User: How can a binder cover a greasy patch of proline, methionine, valine and leucine while satisfying the arginines and aspartates around it? This mostly helical site belongs to a UPF0033 domain-containing protein from Actinomycetota.

Target: MTYQIDVTIDAKGQKCPMPVLLASRAARKLASGQILLVEATDGGSRTDIPSWAKDTGNELLERTSENGVYRYIIRKK

Starting nanobody: QLQLQESGPGLVKPSETLSLTCTVSGGSISSYDYFWGWIRQPPGKGLEWIGHISSLGWDNYNPSLENRVTISVDTSKNQFSLKLSSVTAADTAVYYCARISYESDGPLLFYVDYRGQGTLVTVSS

A model of the two together, with the target as the first chain:
């Protein structure tokens, strides 16, 4: 684990689009450069989270999958 | 300020498709914060949720209607729509479009925060 996480959003068990909506709300509260971790289980998050990061200028630093849990690490622009 | 306005025919023949459009003004339909939905109120009855969609295309429908209903988003026109197929007299109602928000402190709770004035759609036999 190479990042210091400022906020973690637990979206496991939430159906899309909830993971990205929760991520968006959390990111608005962050200062530039802060790090957000999002954990999700709905596979639609694999499209929604990267698209949101691109649309908003936030940086998707890492995306991993283990035991059905997708983890997204995002830097707030 | 945000306003929602329903439009479409007020009279639909049985077995045909009910089609309504909601035009959103004073705010963008392209949002990571809201859902866009339809509710209806048959004469003398309570409100019935029909369904909702996010601007990303994730939709969800009332199980009693899901085989007849489609909700769509057109972000270029700042509009979303309802199509309800194979209508009968039971589908006569005032139809409202709505913006749906949520509270995530504790259990996830969805609620309507803006609603249109409503439009009466009569299914005539």
């Amino acid at each position: 684990m190479t990042y210091q996480i400022d906020v973690t959003i637990d979206a496991k068990g939430q159906k899309c689009p909830m993971p990205v909506l929760l991520a968006s709300r959390a990111a608005r509260k962050l200062a530039s450069g802060q790090i957000l971790l999002v954990e999700a289980t709905d596979g639609g998050s694999r499209t929604d989270i990267p698209s949101w990061a691109k649309d908003t200028g936030n940086e998707l630093l890492e995306r991993t999958s283990e035991n059905g849990v997708y983890r997204y690490i995002i830097r707030k622009k | 300020q945000l306003q929602l306005q329903e439009s479409g025919p007020g009279l639909v023949k049985p077995s045909e498709t009910l089609s309504l459009t909601c035009t959103v003004s004073g705010g963008s339909i392209s949002s990571y914060d809201y859902f866009w939905g339809w509710i209806r109120q048959p004469p003398g009855k309570g409100l019935e949720w029909i369904g909702h969609i996010s601007s990303l295309g994730w939709d969800n429908y009332n199980p009693s209607l899901e085989n007849r209903v489609t909700i769509s988003v057109d972000t270029s026109k700042n509009q979303f729509s309802l199509k309800l197929s194979s209508v009968t007299a039971a589908d006569t109602a005032v139809y409202y479009c709505a913006r749906i928000s949520y509270e995530s402190d504790g259990p996830l709770l969805f609620y309507v925060d803006y609603r249109g004035q409503g439009t009466l759609v009569t299914v005539s036999s």

Model: The starting design combines aromatic and polar side chains. In CDR1, Y32 lies against target V20, S24 and W52 and hydrogen-bonds to target D55, while D33 forms a salt bridge with target R28. CDR2 covers target P17, and CDR3 meets the helix carrying target M18, L21 and R25. Numbering is sequential along each chain. Every structure and outcome here is computed rather than measured.

User: What do the binder mutations W58Y, N60D and E103T do?

Model: Predicted affinity rises, and this design becomes the parent. In CDR2, Y58 keeps tryptophan's packing against target C16, P17 and D48 and the hydrogen bond to D48, losing only target G44. Position 60 makes no lasting contact. T103 grazes target R25, which gains a hydrogen bond from binder S101. No mutation can be credited alone.

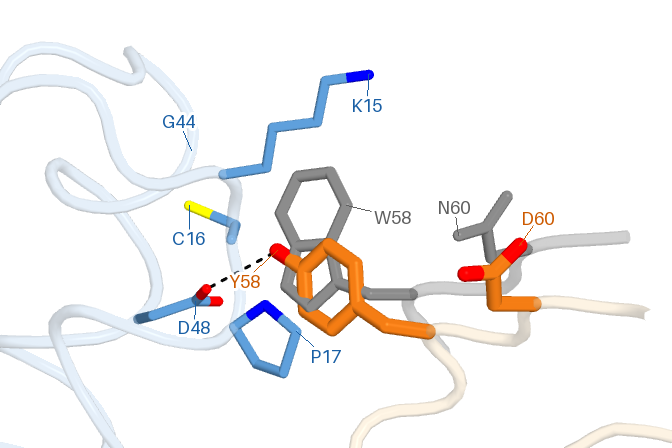
W58Y and N60D, with old side chains gray, new ones orange, and target residues including C16, P17 and D48 blue. Dashes in these pictures mark polar contacts in a single prediction; the description keeps to bonds found in a majority of the models.

User: What about Y32S with Y58W?

Model: The design ranks far lower, with no reliable binding pose. Tryptophan at 58 fits the starting complex, so the likelier cause is serine, too small to replace the ring against target V20 and W52.

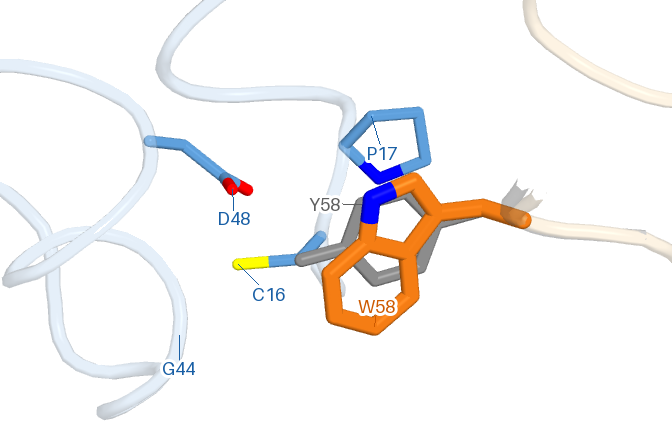
Y58W laid onto the parent's pose, beside target C16, P17 and D48.

User: And Y102F with T103S?

Model: This pair is superior by the score and is carried forward. In CDR3, F102 gives up tyrosine's hydrogen bond to the backbone of target L21 but still rests against target M18, L21, L22 and R25. S103, like threonine, only brushes target R25. The contacts do not explain the gain.

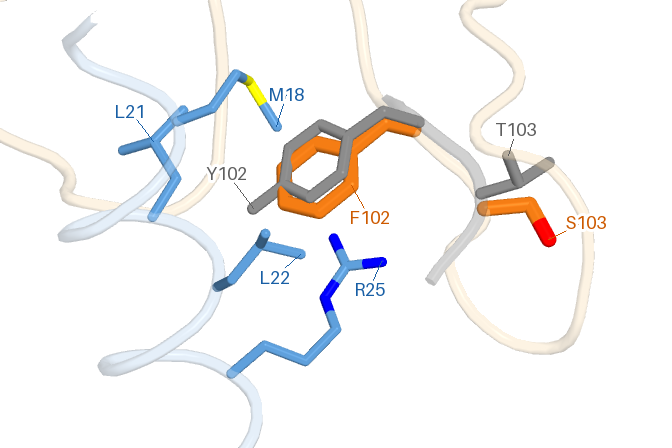
Y102F and T103S with target M18, L21, L22 and R25.

User: How do D33E, Y58F and F102Q fare?

Model: They are predicted to destabilize the complex greatly, leaving no dependable pose. Glutamate lengthens the acid facing target R28, phenylalanine lacks the hydroxyl for target D48, and glutamine puts a polar group on a greasy patch. Any could contribute.

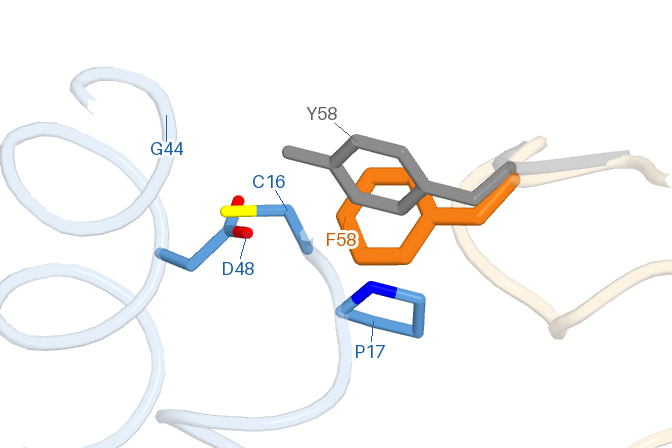
Y58F placed on the parent's pose, near target P17 and D48.

User: What happens with Y32I, D33Q and Y58D?

Model: Predicted affinity falls sharply, and the binder's placement is uncertain. Two interface rings disappear along with the charge that pairs with target R28, and D58 may also repel target D48.

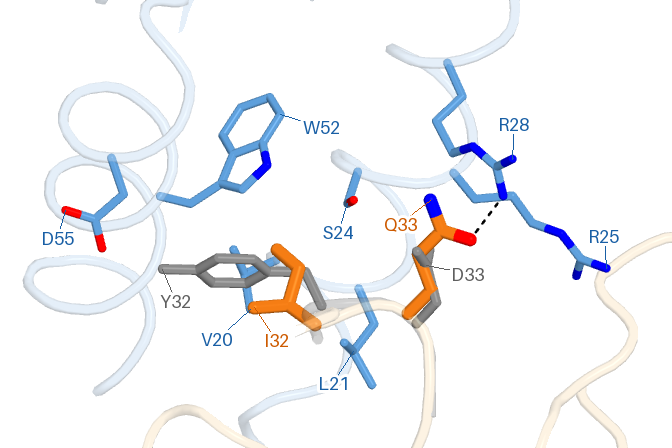
Y32I and D33Q with target V20, R28, W52 and D55.

User: Suppose D33R is paired with F102Y?

Model: That design is far inferior by the score and has no trustworthy pose. Tyrosine at 102 fits earlier designs, so suspicion falls on R33, which would set a positive charge against target R28.

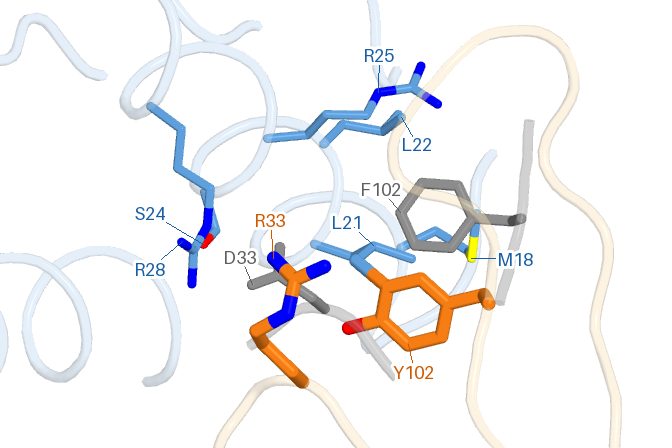
F102Y and D33R with target L21, R25 and R28.

User: What of Y32D, L56F and L108F?

Model: Together they rank much lower, without a clear binding mode. D32 plausibly suffers from losing the ring and facing the acidic target D55. The phenylalanines also add bulk where L56 skims target P17, V20 and D48 and where L108 meets target M18.

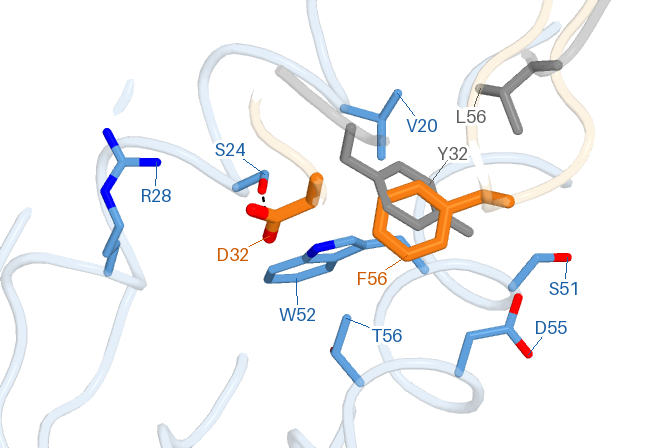
Y32D and L56F with target V20, W52 and D55.

User: How about I100Y, F102Y and L109E?

Model: These are predicted to stabilize the complex, and the design becomes the parent. Neither 100 nor 109 holds a target contact before or after, and Y102 now covers only target L21 and R25. Binder F35 and L108 lose target M18. Meanwhile Y32 trades packing on target S24 for D55 and adds hydrogen bonds to the backbone of target S51 and W52. The gain may come indirectly, from a shift in how the binder sits.

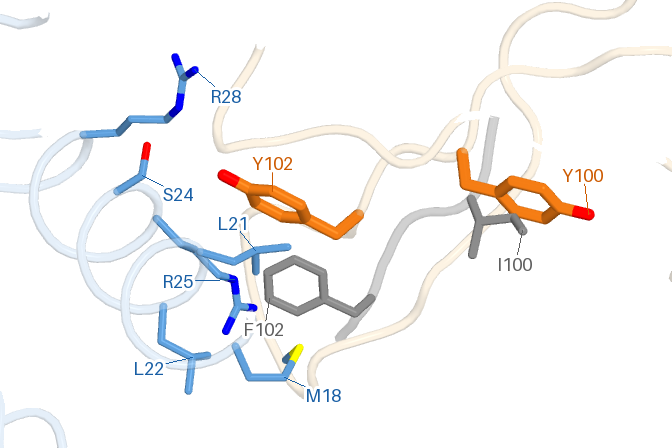
F102Y and I100Y with target M18, L21 and R25.

User: What follows from S104Q and F110L?

Model: Predicted affinity falls, so the parent stays. Q104 loses the backbone hydrogen bond to target K29, and L110 loses the ring's packing against target M18 and L21. Binder Y102 gains target M18, but it and G106 lose contacts with target R25, suggesting a less snug CDR3.

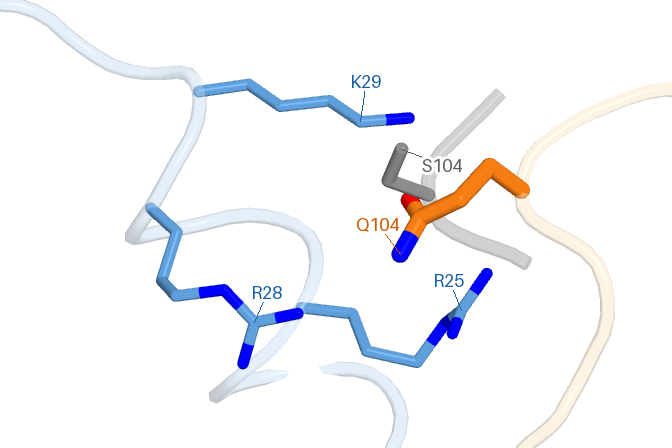
S104Q with target R25, R28 and K29.

User: And Y32F, F35V and L56F?

Model: The design ranks far below the parent. F32 still lies against target V20, W52 and D55 but lacks tyrosine's hydrogen bonds, and the smaller V35 no longer reaches target P17 and L21. F56 picks up those two residues and target V20, apparently without making up the loss.

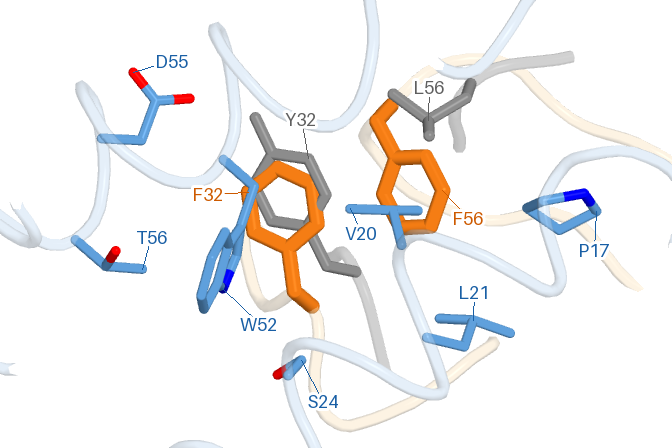
Y32F and L56F with target P17, V20, W52 and D55.

User: What do Y32G, D33R and Y58F give?

Model: Predicted affinity falls steeply, and no convincing pose emerges. Glycine removes the side chain against target W52, and F58 has no hydroxyl for target D48. Arginine replaces an aspartate that bonds to both target S24 and R28 in this parent.

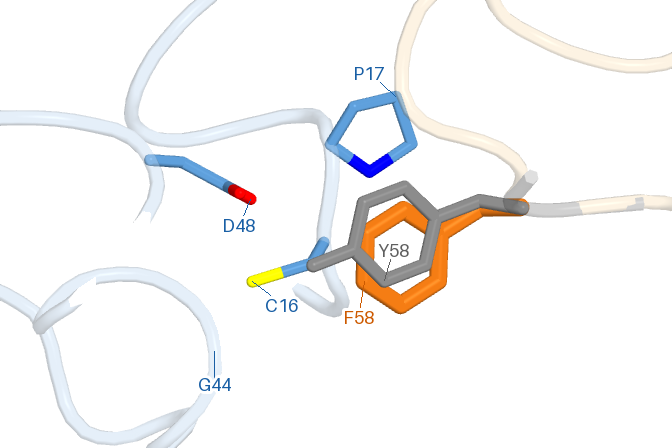
Y58F overlaid on the parent's pose, with target C16, P17 and D48.

User: Within CDR3, what about G106P, L108F and F110H?

Model: The result is much inferior by the score. Proline loses glycine's backbone hydrogen bond to target R25, perhaps by constraining the loop. F108 lies on target Q14, M18 and L22 instead of R25, while the more polar H110 hardly reaches target M18. Despite some new contacts elsewhere, binder Y32 and S103 also lose hydrogen bonds.

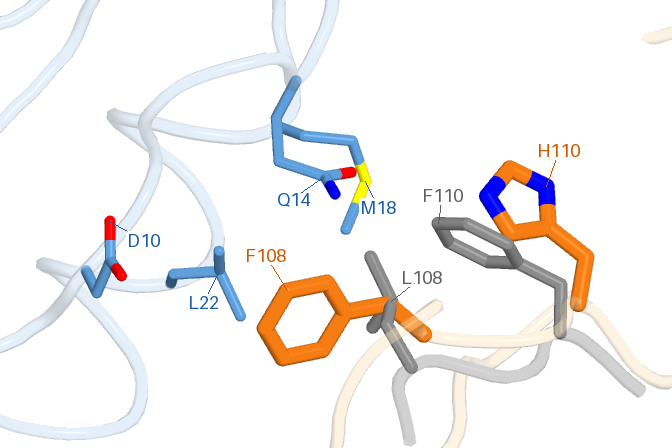
L108F and F110H, with the parent laid onto the new pose, near target Q14, M18 and L22.

User: How does Y32D do alongside G106V and L108Y?

Model: It ranks far lower, and the pose is unresolved. Aspartate again replaces the ring near target D55, while the larger residues at 106 and 108 could disturb the loop around target R25.

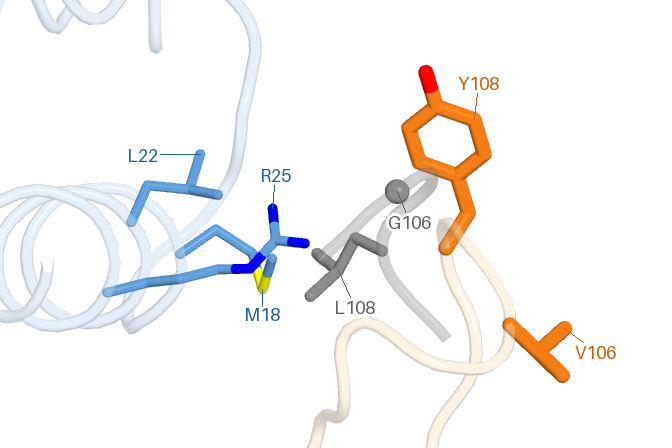
L108Y and G106V laid onto the parent's pose, by target M18, L22 and R25.

User: And Y32Q, S103Y and S104Q?

Model: They are predicted to destabilize the complex severely, with no credible pose. Glutamine can hydrogen-bond but probably cannot match a ring against target V20 and W52. The serines hold target R25 and K29 through their backbones, so the effect of replacing them is less clear.

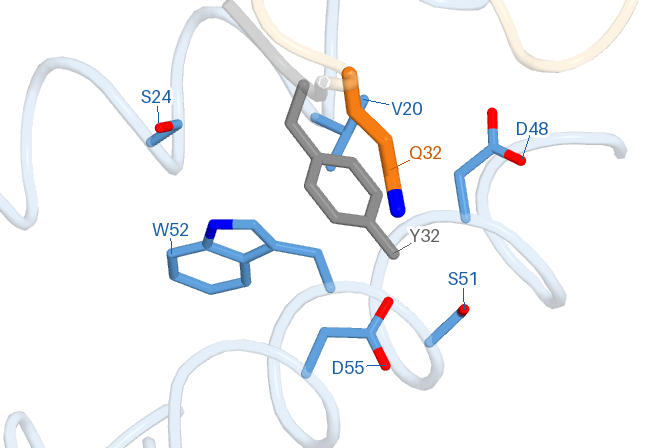
Y32Q with target V20, S51, W52 and D55.

User: What about Y32F with S103E and D105T?

Model: Predicted affinity falls a long way. E103 keeps the backbone bond to target R25, and T105, like aspartate, only skims target R25 and K29. F32 stays on target V20 and W52 but loses its hydrogen bonds and its packing on target D55. This points to the missing hydroxyl, although the mutation is not isolated.

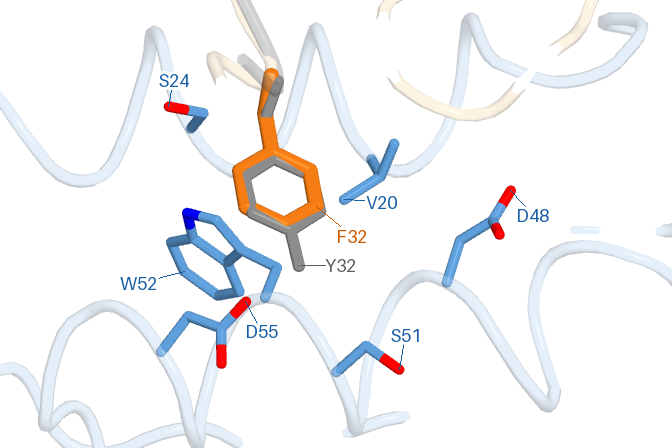
Y32F with target S51, W52 and D55.

User: Where do Y58V, S104Q and G106D land?

Model: They rank far lower, with no settled pose. Valine is probably too short to cover target C16 and P17, and its side chain cannot hydrogen-bond to target D48. The other mutations may upset backbone bonds to target K29 and R25.

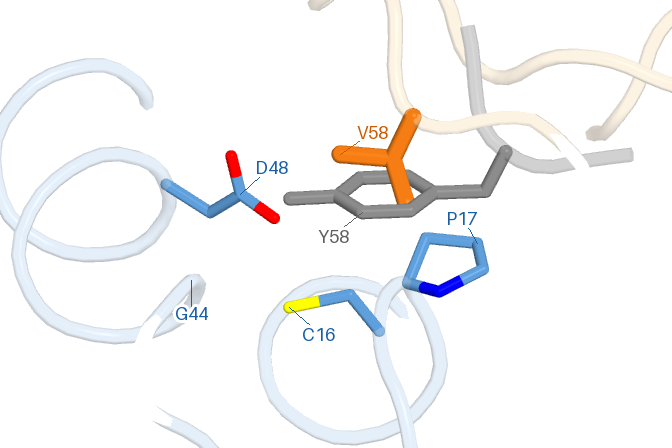
Y58V with target C16, P17 and D48.

User: What is the effect of Y32G, D33R and L108F?

Model: The design is greatly inferior by the score and cannot be placed reliably. CDR1 loses both its ring against target W52 and its salt bridge to target R28, which could suffice whatever F108 does near target R25.

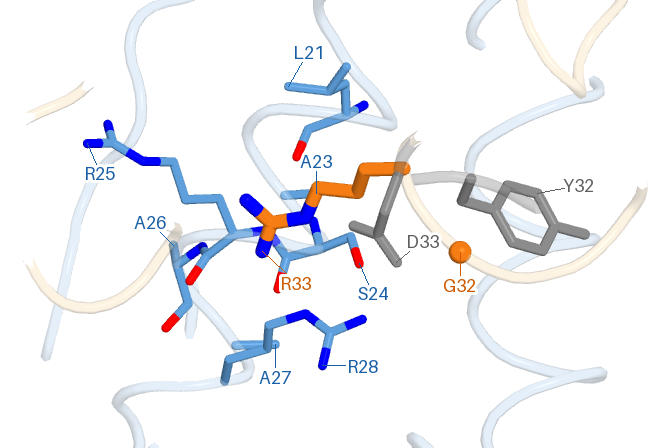
Y32G and D33R set on the parent's pose, with target S24, R25 and R28.

User: And Y58L, D105R and G106Y?

Model: Predicted affinity falls heavily, and the binding mode is uncertain. Leucine lacks the hydroxyl for target D48, R105 may repel target R25 and K29, and tyrosine may not fit the turn that glycine allows.

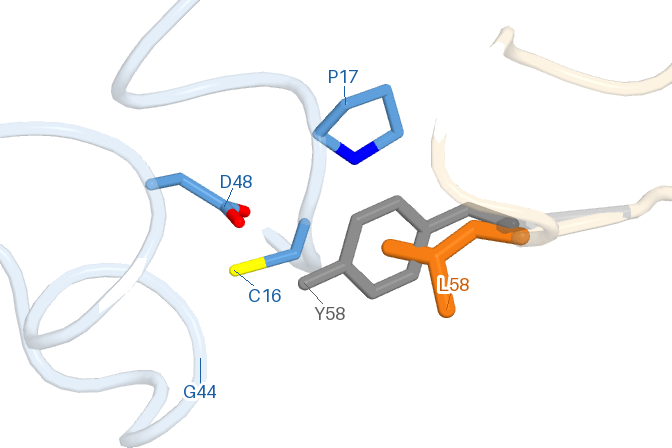
Y58L laid onto the parent's pose, beside target P17 and D48.

User: Which design ranks highest overall?

Model: The one that adds I100Y, F102Y and L109E ranks far above the start, with a confidently predicted interface. Its net mutations are W58Y, N60D, I100Y, E103S and L109E.

Its sequence: QLQLQESGPGLVKPSETLSLTCTVSGGSISSYDYFWGWIRQPPGKGLEWIGHISSLGYDDYNPSLENRVTISVDTSKNQFSLKLSSVTAADTAVYYCARYSYSSDGPLEFYVDYRGQGTLVTVSS

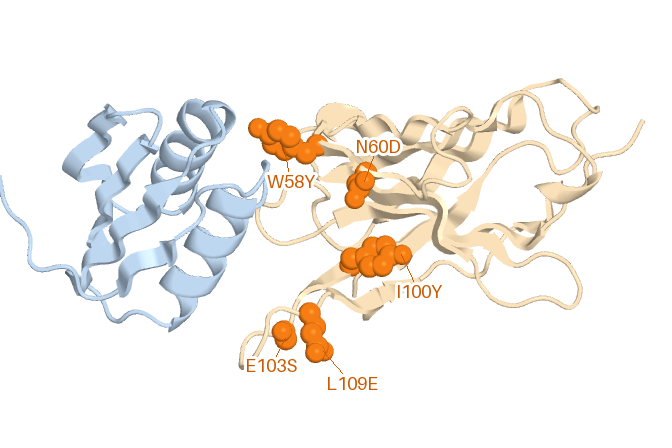
The whole final complex, with the target pale blue, the binder pale orange, and side chains that differ from the start as orange spheres.

User: So what does this target want from a binder?

Model: The predictions favor tyrosines where greasy surface meets an acid: Y32 against target V20 and W52, bonding to D55, and Y58 against target C16 and P17, bonding to D48. They favor aspartate at 33 opposite target R28, and aromatic rings at 35, 102 and 110 over target P17, M18 and L21. In CDR3, small residues at 103, 104 and 106 offer backbone hydrogen bonds to target R25 and K29, with L108 packed alongside.

Because the mutations come in groups, each preference is an inference. The predictions argue against removing the ring or hydroxyl at 32, putting a non-aromatic residue at 58, placing a positive charge at 33, shrinking the rings at 35 and 110, or replacing the glycine at 106.